Scientist: How does a binder cover a helical surface where greasy side chains lie among lysines and glutamates? It has to bury the hydrocarbon while leaving each charge either water or a partner. Our target is putative stage III sporulation protein D: MYKKKYKSKQVEKRVLNVVNYVLDNKATIRETAKFFGVSKSTIHKDITERIFDLNPKKAIEVEKVLLFNKSERHLRGARATKLKFLMLREMSNKVIQGGV

The starting binder is a nanobody, numbered sequentially along its chain: EVQLLESGGGEVQPGGSLRLSCAASGFTVSRIFMSWYRQAPGKQREWVSTISPAGFPVYAESVKGRFTISRDNAKNTLYLQMSSLRAEDTAVYYCAAEVLTPSRGSPRGFGSTLYWGQGTLVTVKP

Folding the sequences together gives this model.
Amino acid sequence: MYKKKYKSKQVEKRVLNVVNYVLDNKATIRETAKFFGVSKSTIHKDITERIFDLNPKKAIEVEKVLLFNKSERHLRGARATKLKFLMLREMSNKVIQGGV
Amino acid sequence: EVQLLESGGGEVQPGGSLRLSCAASGFTVSRIFMSWYRQAPGKQREWVSTISPAGFPVYAESVKGRFTISRDNAKNTLYLQMSSLRAEDTAVYYCAAEVLTPSRGSPRGFGSTLYWGQGTLVTVKP
């Protein structure tokens, strides 16, 4: 049986809503903080720490969104990035490995 | 040149333990979503566990509390520590690297491509 204070259940609901908003909208931390009317640090903690205790699978999905958004900024900046190299290597490996 | 090489499979008694290893080359395991999957004969390949770049582990319900995913970044190697093994854990276990790629057709703007190892067989004797 889950045994948190009543106040903690309200926090849990916010965390789930915040995470779903990020996942549904591919939202940045700044956009999400504006939408929910809370600080960026609250959003960051919700989506990188608190969500793991509630729904680890959603925590992983949010990390993918955040990492992908970060990598897009580097690619748009016309700089070689590790993600760009991995994507190019992936395409080459698919051809070499016969589409595996 | 991406390669994933699993090892550590074998036969164990029920309740026994094994540690699987996946040596990776051509990419850095700490920057990739790394996973274990398994496939029993005649069944679909089933997700077992993932470790994220940030180091967060996630498990399928059927293995929670019995399996531990980890990595050694210096050796560029992924591990699966299996304990309390049961007959239903018998399968070929695959290491997988998940790479995020742009996809205009995806709701998230990206999709995933999985790179697979060749697998290592785990047999839990009856």

Colleague: Every structure and binding effect we discuss is computed, not measured. In the starting model, the binder's F33 in CDR1 lies against target I60, E63, K64 and L67. CDR2 meets target F52, P56, K57, I60 and E63, while CDR3 reaches target L23, E61, K64, V65 and F68. Each mutant is compared with the working design, meaning the best so far.

Scientist: Does V99L with R108S, both in CDR3, leave binding intact?

Colleague: No, the pair is predicted to impair binding. Binder V99 has no stable target contact, but R108 rests on target L23, hydrogen-bonds to its backbone and forms a salt bridge with target E61. Serine lacks that reach and charge, a plausible cause, though the mutant has no reliable pose to inspect. Neither substitution is kept.

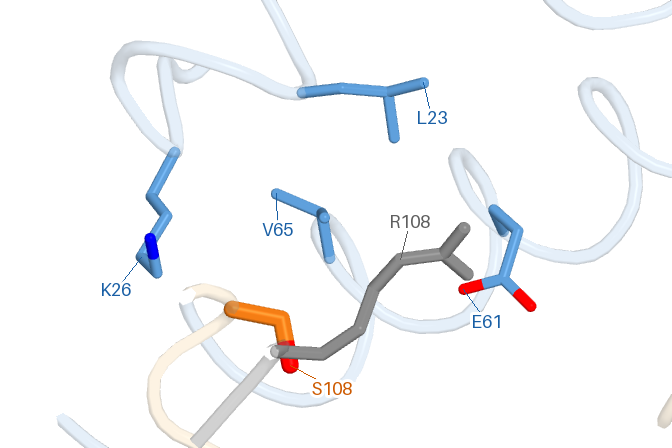
Binder R108S near target L23, K26, E61 and V65, with the old side chain gray, the new one orange and target residues blue. Only one of the repeated predictions is pictured each time, with dashes for its possible hydrogen bonds; the discussion ignores those that don't recur across predictions.

Scientist: Determine whether binding rises after L100F and F110I in CDR3.

Colleague: No, predicted binding falls sharply. Binder L100 and F110 both lie against target K64 and F68, and F110 also touches target V65. The mutant cannot be placed with confidence. Both replacements are hydrophobic, so shape probably matters at one or both positions.

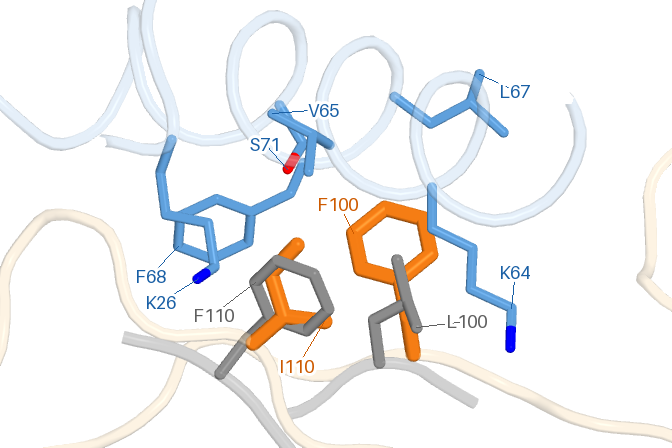
Binder L100F and F110I near target K64, V65, L67 and F68.

Scientist: Tell me whether F33K in CDR1 with P102V in CDR3 affects binding.

Colleague: It seems to: modelled binding weakens greatly, and no dependable pose emerges. Binder P102 only grazes target F68, whereas the F33 ring covers the patch around target I60 and L67. Lysine would bring a charge onto that patch, near target K64. That makes F33K the likelier culprit, although losing proline could also loosen CDR3.

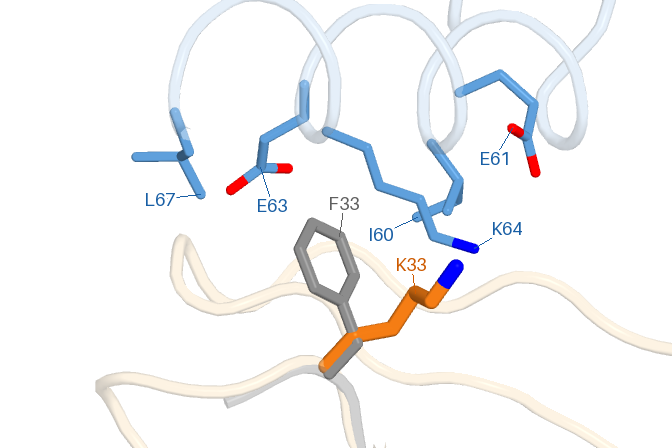
Binder F33K, laid onto the earlier pose, near target I60, E63, K64 and L67.

Scientist: Estimate whether V58A in CDR2 improves, impairs or maintains binding.

Colleague: It likely maintains binding, by the prediction. Valine touches target P56, K57 and I60, and alanine keeps P56 and I60. The pose shifts and binder T50 reaches target I60, perhaps making up for the smaller side chain. The starting sequence remains the working design.

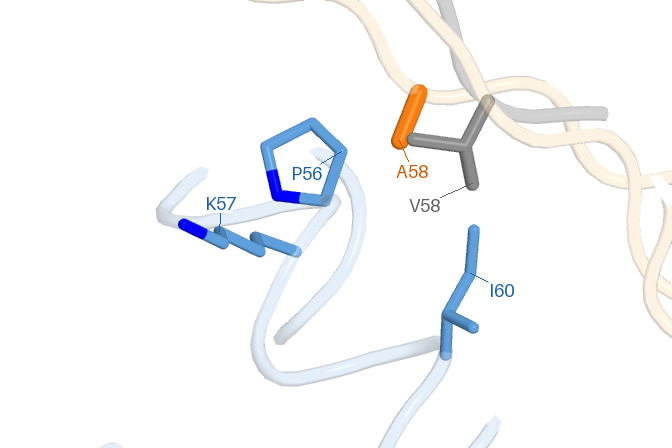
Binder V58A beside target P56, K57 and I60.

Scientist: True or false: a mutant with E98Y and F110Y in CDR3 binds about as well as the working design.

Colleague: False; it is predicted to bind far worse, with no trustworthy pose. Tyrosine cannot replace binder E98's salt bridge to target K64, and at binder position 110 it adds a hydroxyl to a ring lying against target V65 and F68. Either could be costly.

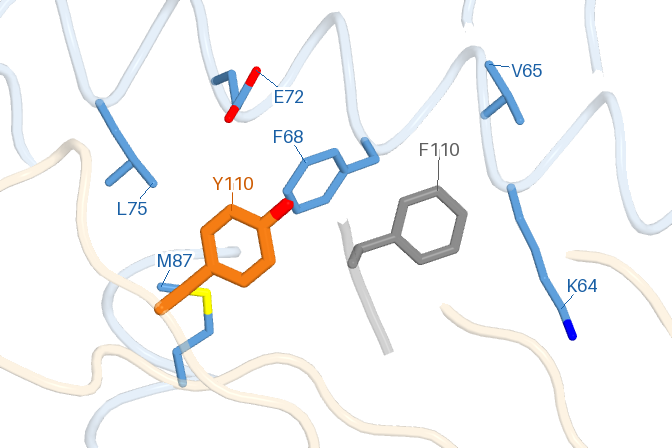
Binder F110Y, laid onto the earlier pose, near target K64, V65, F68 and E72.

Scientist: Does F56L with V58A, both in CDR2, leave binding intact?

Colleague: Yes, and predicted binding improves. Leucine keeps phenylalanine's contact with target F52, while alanine touches target P56 and K57 but gives up I60. In the shifted pose, binder T50 and S52 both meet that isoleucine, so smaller side chains may let the loop settle closer. Since V58A alone is neutral, F56L seems to contribute, by itself or in combination. Both enter the working design.

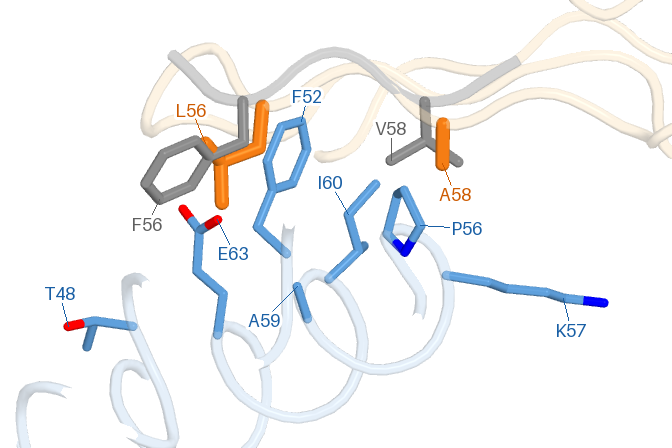
Binder F56L and V58A near target F52, P56, K57 and I60.

Scientist: Does binding rise after L100P and G109T in CDR3?

Colleague: No, computed binding drops steeply. In the working design, binder L100 leans on target K64, and binder G109 just brushes target K26 and F68. The mutant's placement is uncertain. Proline restricts the backbone and threonine disfavors some turns open to glycine, so either may distort the loop.

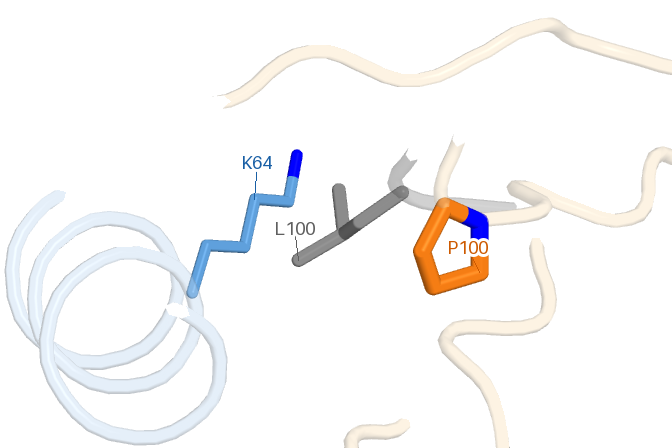
Binder L100P, laid onto the earlier pose, beside target K64.

Scientist: Tell me whether F33Y in CDR1 affects binding.

Colleague: It seems to: predicted binding becomes much weaker. Tyrosine still touches target I60, E63 and K64 and gains a hydrogen bond to E63, but loses L67. As the pose shifts, binder S52 leaves target I60, binder P57 leaves target F52, and binder A54 loses its backbone hydrogen bond to target E63. Binder E98 also nears the like charge of target E61. These costs apparently outweigh the new bond and fresh CDR3 contacts with target K26 and E31.

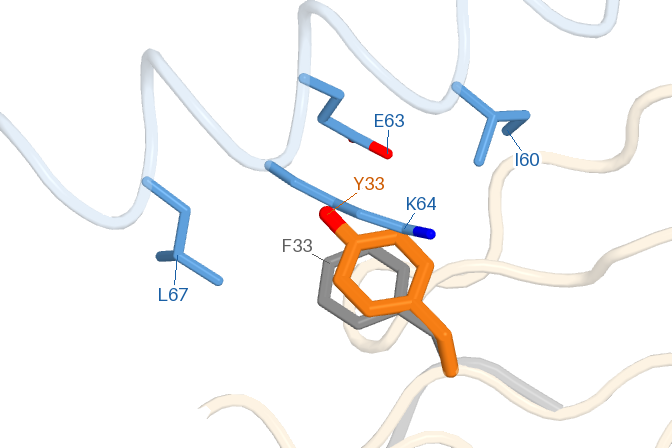
Binder F33Y near target I60, E63, K64 and L67, with the old binder laid onto the new pose.

Scientist: Would E98Q with F110L improve, impair or maintain binding?

Colleague: The pair is expected to impair it severely, and no convincing complex emerges. Glutamine resembles glutamate but lacks the charge that pairs with target K64. Leucine offers target V65 and F68 less surface than phenylalanine. The two effects cannot be separated here.

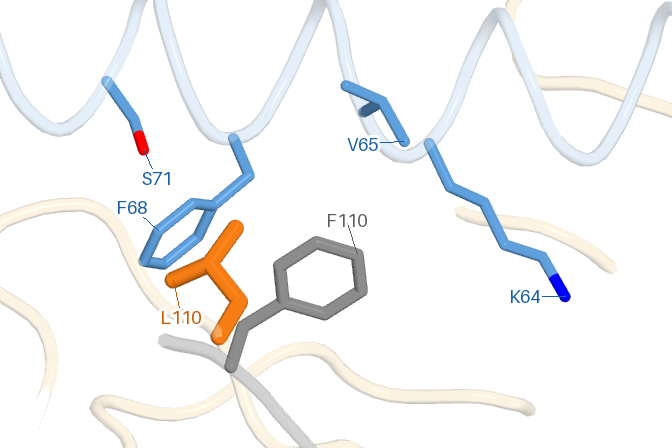
Binder F110L, laid onto the earlier pose, near target K64, V65, F68 and S71.

Scientist: True or false: the mutant with E98L alone and the working design bind about equally.

Colleague: False; the mutant is predicted to bind far worse. Its pose is unresolved, but leucine cannot form the salt bridge to target K64. This isolates binder position 98 and suggests that its charge matters, which also fits the mutants carrying tyrosine or glutamine there.

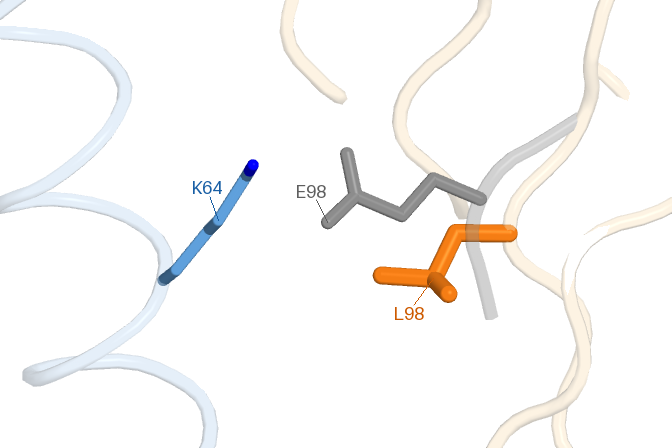
Binder E98L, laid onto the earlier pose, beside target K64.

Scientist: Does R108S by itself leave binding intact?

Colleague: No, it greatly impairs modelled binding and leaves no reliable pose. Arginine spans the gap to target L23 and E61, supplying packing, a hydrogen bond and a salt bridge. Serine is probably too short, as well as uncharged, and the loss appears without V99L.

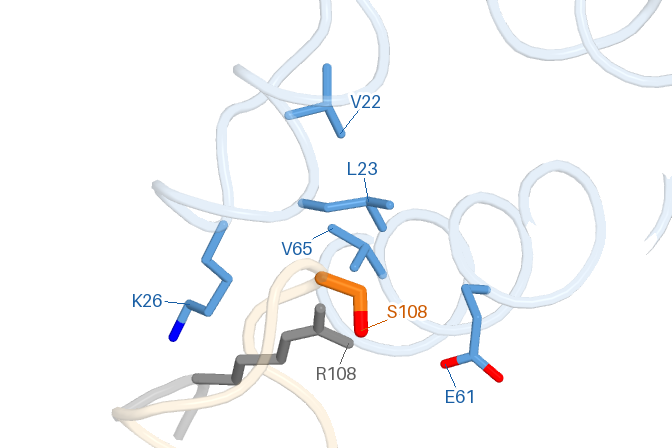
Binder R108S, laid onto the earlier pose, near target L23, K26, E61 and V65.

Scientist: Determine whether binding rises after T113H in CDR3.

Colleague: Yes, it rises in the prediction. Neither threonine nor histidine touches the target consistently, so direct contacts don't explain it. The pose shifts: binder R108 trades its salt bridge with target E61 for one with E31, and binder F110 gains target K26. The benefit may be indirect. T113H joins the working design.

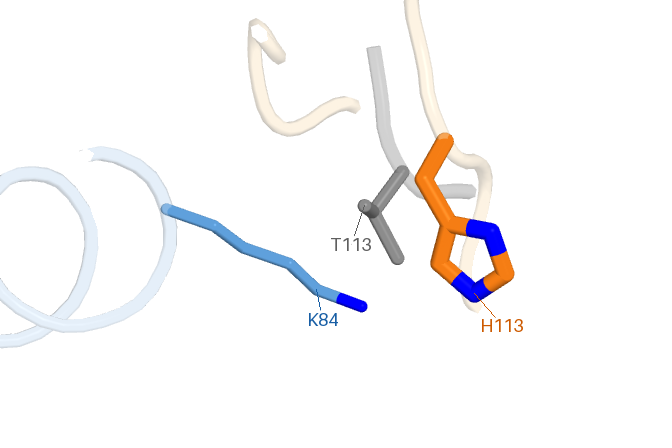
Binder T113H and target K84, with the old binder laid onto the new pose.

Scientist: Tell me whether S52R in CDR2 affects binding.

Colleague: It seems to: computed binding weakens drastically. Binder S52 sits against target I60 and hydrogen-bonds to target E63. Arginine could in principle pair with that glutamate, but the mutant finds no clear placement, probably because there is too little room.

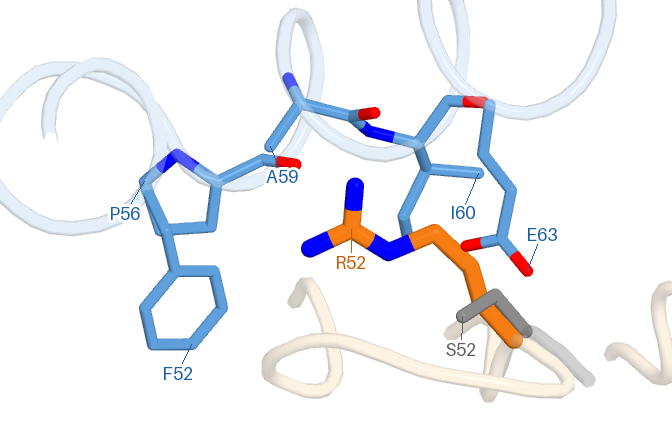
Binder S52R, laid onto the earlier pose, near target F52, A59, I60 and E63.

Scientist: Estimate whether A54D in CDR2 improves, impairs or maintains binding.

Colleague: It likely impairs binding, and the predicted loss is large. The backbone of binder A54 hydrogen-bonds to target E63, so aspartate would put one negative charge beside another. With no dependable pose for the mutant, that repulsion remains an inference.

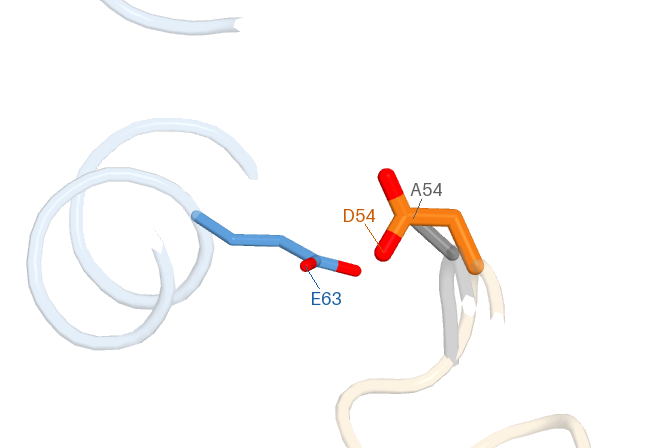
Binder A54D, laid onto the earlier pose, beside target E63.

Scientist: True or false: a mutant with A54S in CDR2 and G111Y in CDR3 binds about as well as the working design.

Colleague: False; it is predicted to bind better. Serine keeps the backbone hydrogen bond to target E63 and adds one through its hydroxyl, a small neutral donor suited to a carboxylate. The pose shifts, bringing binder P53 against target L67. Binder position 111 has no lasting target contact before or after, but tyrosine could influence the loop's shape, so neither substitution gets sole credit. Both are carried forward.

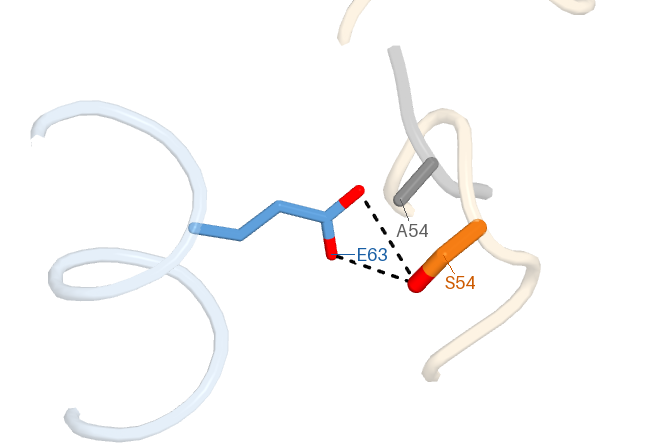
Binder A54S beside target E63.

Scientist: Does I32V in CDR1 with H113K in CDR3 leave binding intact?

Colleague: No, the pair impairs predicted binding. Neither position holds a stable target contact, before or after. In the shifted pose, binder A58 gains target I60, while binder R108 loses a hydrogen bond it makes to the backbone of target K26 in the working design. That loss may contribute, but the contacts don't reveal which substitution is responsible. Neither is kept.

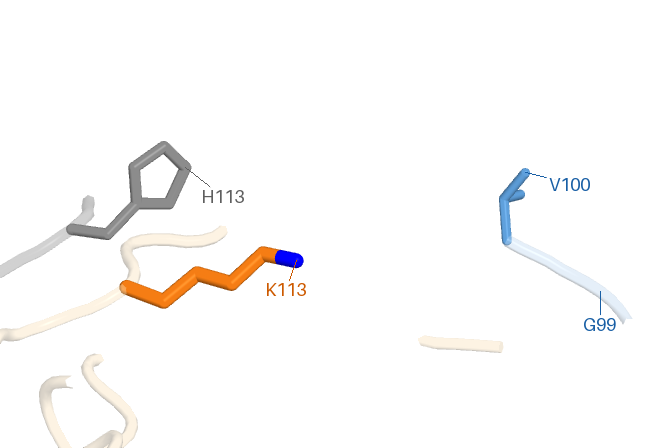
Binder H113K with target G99 and V100.

Scientist: Which design comes out best overall?

Colleague: The one carrying A54S, F56L, V58A, G111Y and T113H. It is predicted to bind far better than the start, with a confidently modelled interface: EVQLLESGGGEVQPGGSLRLSCAASGFTVSRIFMSWYRQAPGKQREWVSTISPSGLPAYAESVKGRFTISRDNAKNTLYLQMSSLRAEDTAVYYCAAEVLTPSRGSPRGFYSHLYWGQGTLVTVKP

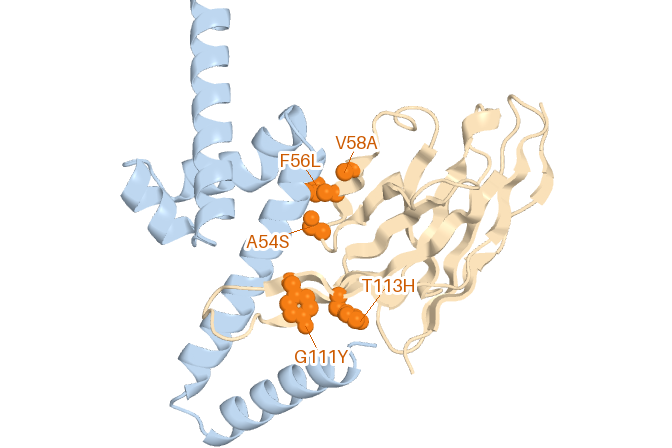
The final complex, with the target pale blue, the binder pale orange and side chains that differ from the start as orange spheres.

Scientist: So what does this target want from a binder?

Colleague: The predictions favor close hydrophobic packing with matched charges beside it. Binder F33 covers target I60 through L67 along one helix face, while binder L100 and F110 meet target K64 and F68, though those two positions change only in paired substitutions. The binder does best with an acidic side chain at 98 for target K64, and a long, positive arginine at 108, which ends up reaching target K26 and E31.

In CDR2, the predictions favor small, neutral hydrogen-bond donors at binder positions 52 and 54 for target E63, and leucine at 56 together with alanine at 58 against target F52 and P56. They argue against a hydroxyl on the binder's ring at 33, a bulky charged residue at 52, an acid at 54, and removing the charge at 98 or 108.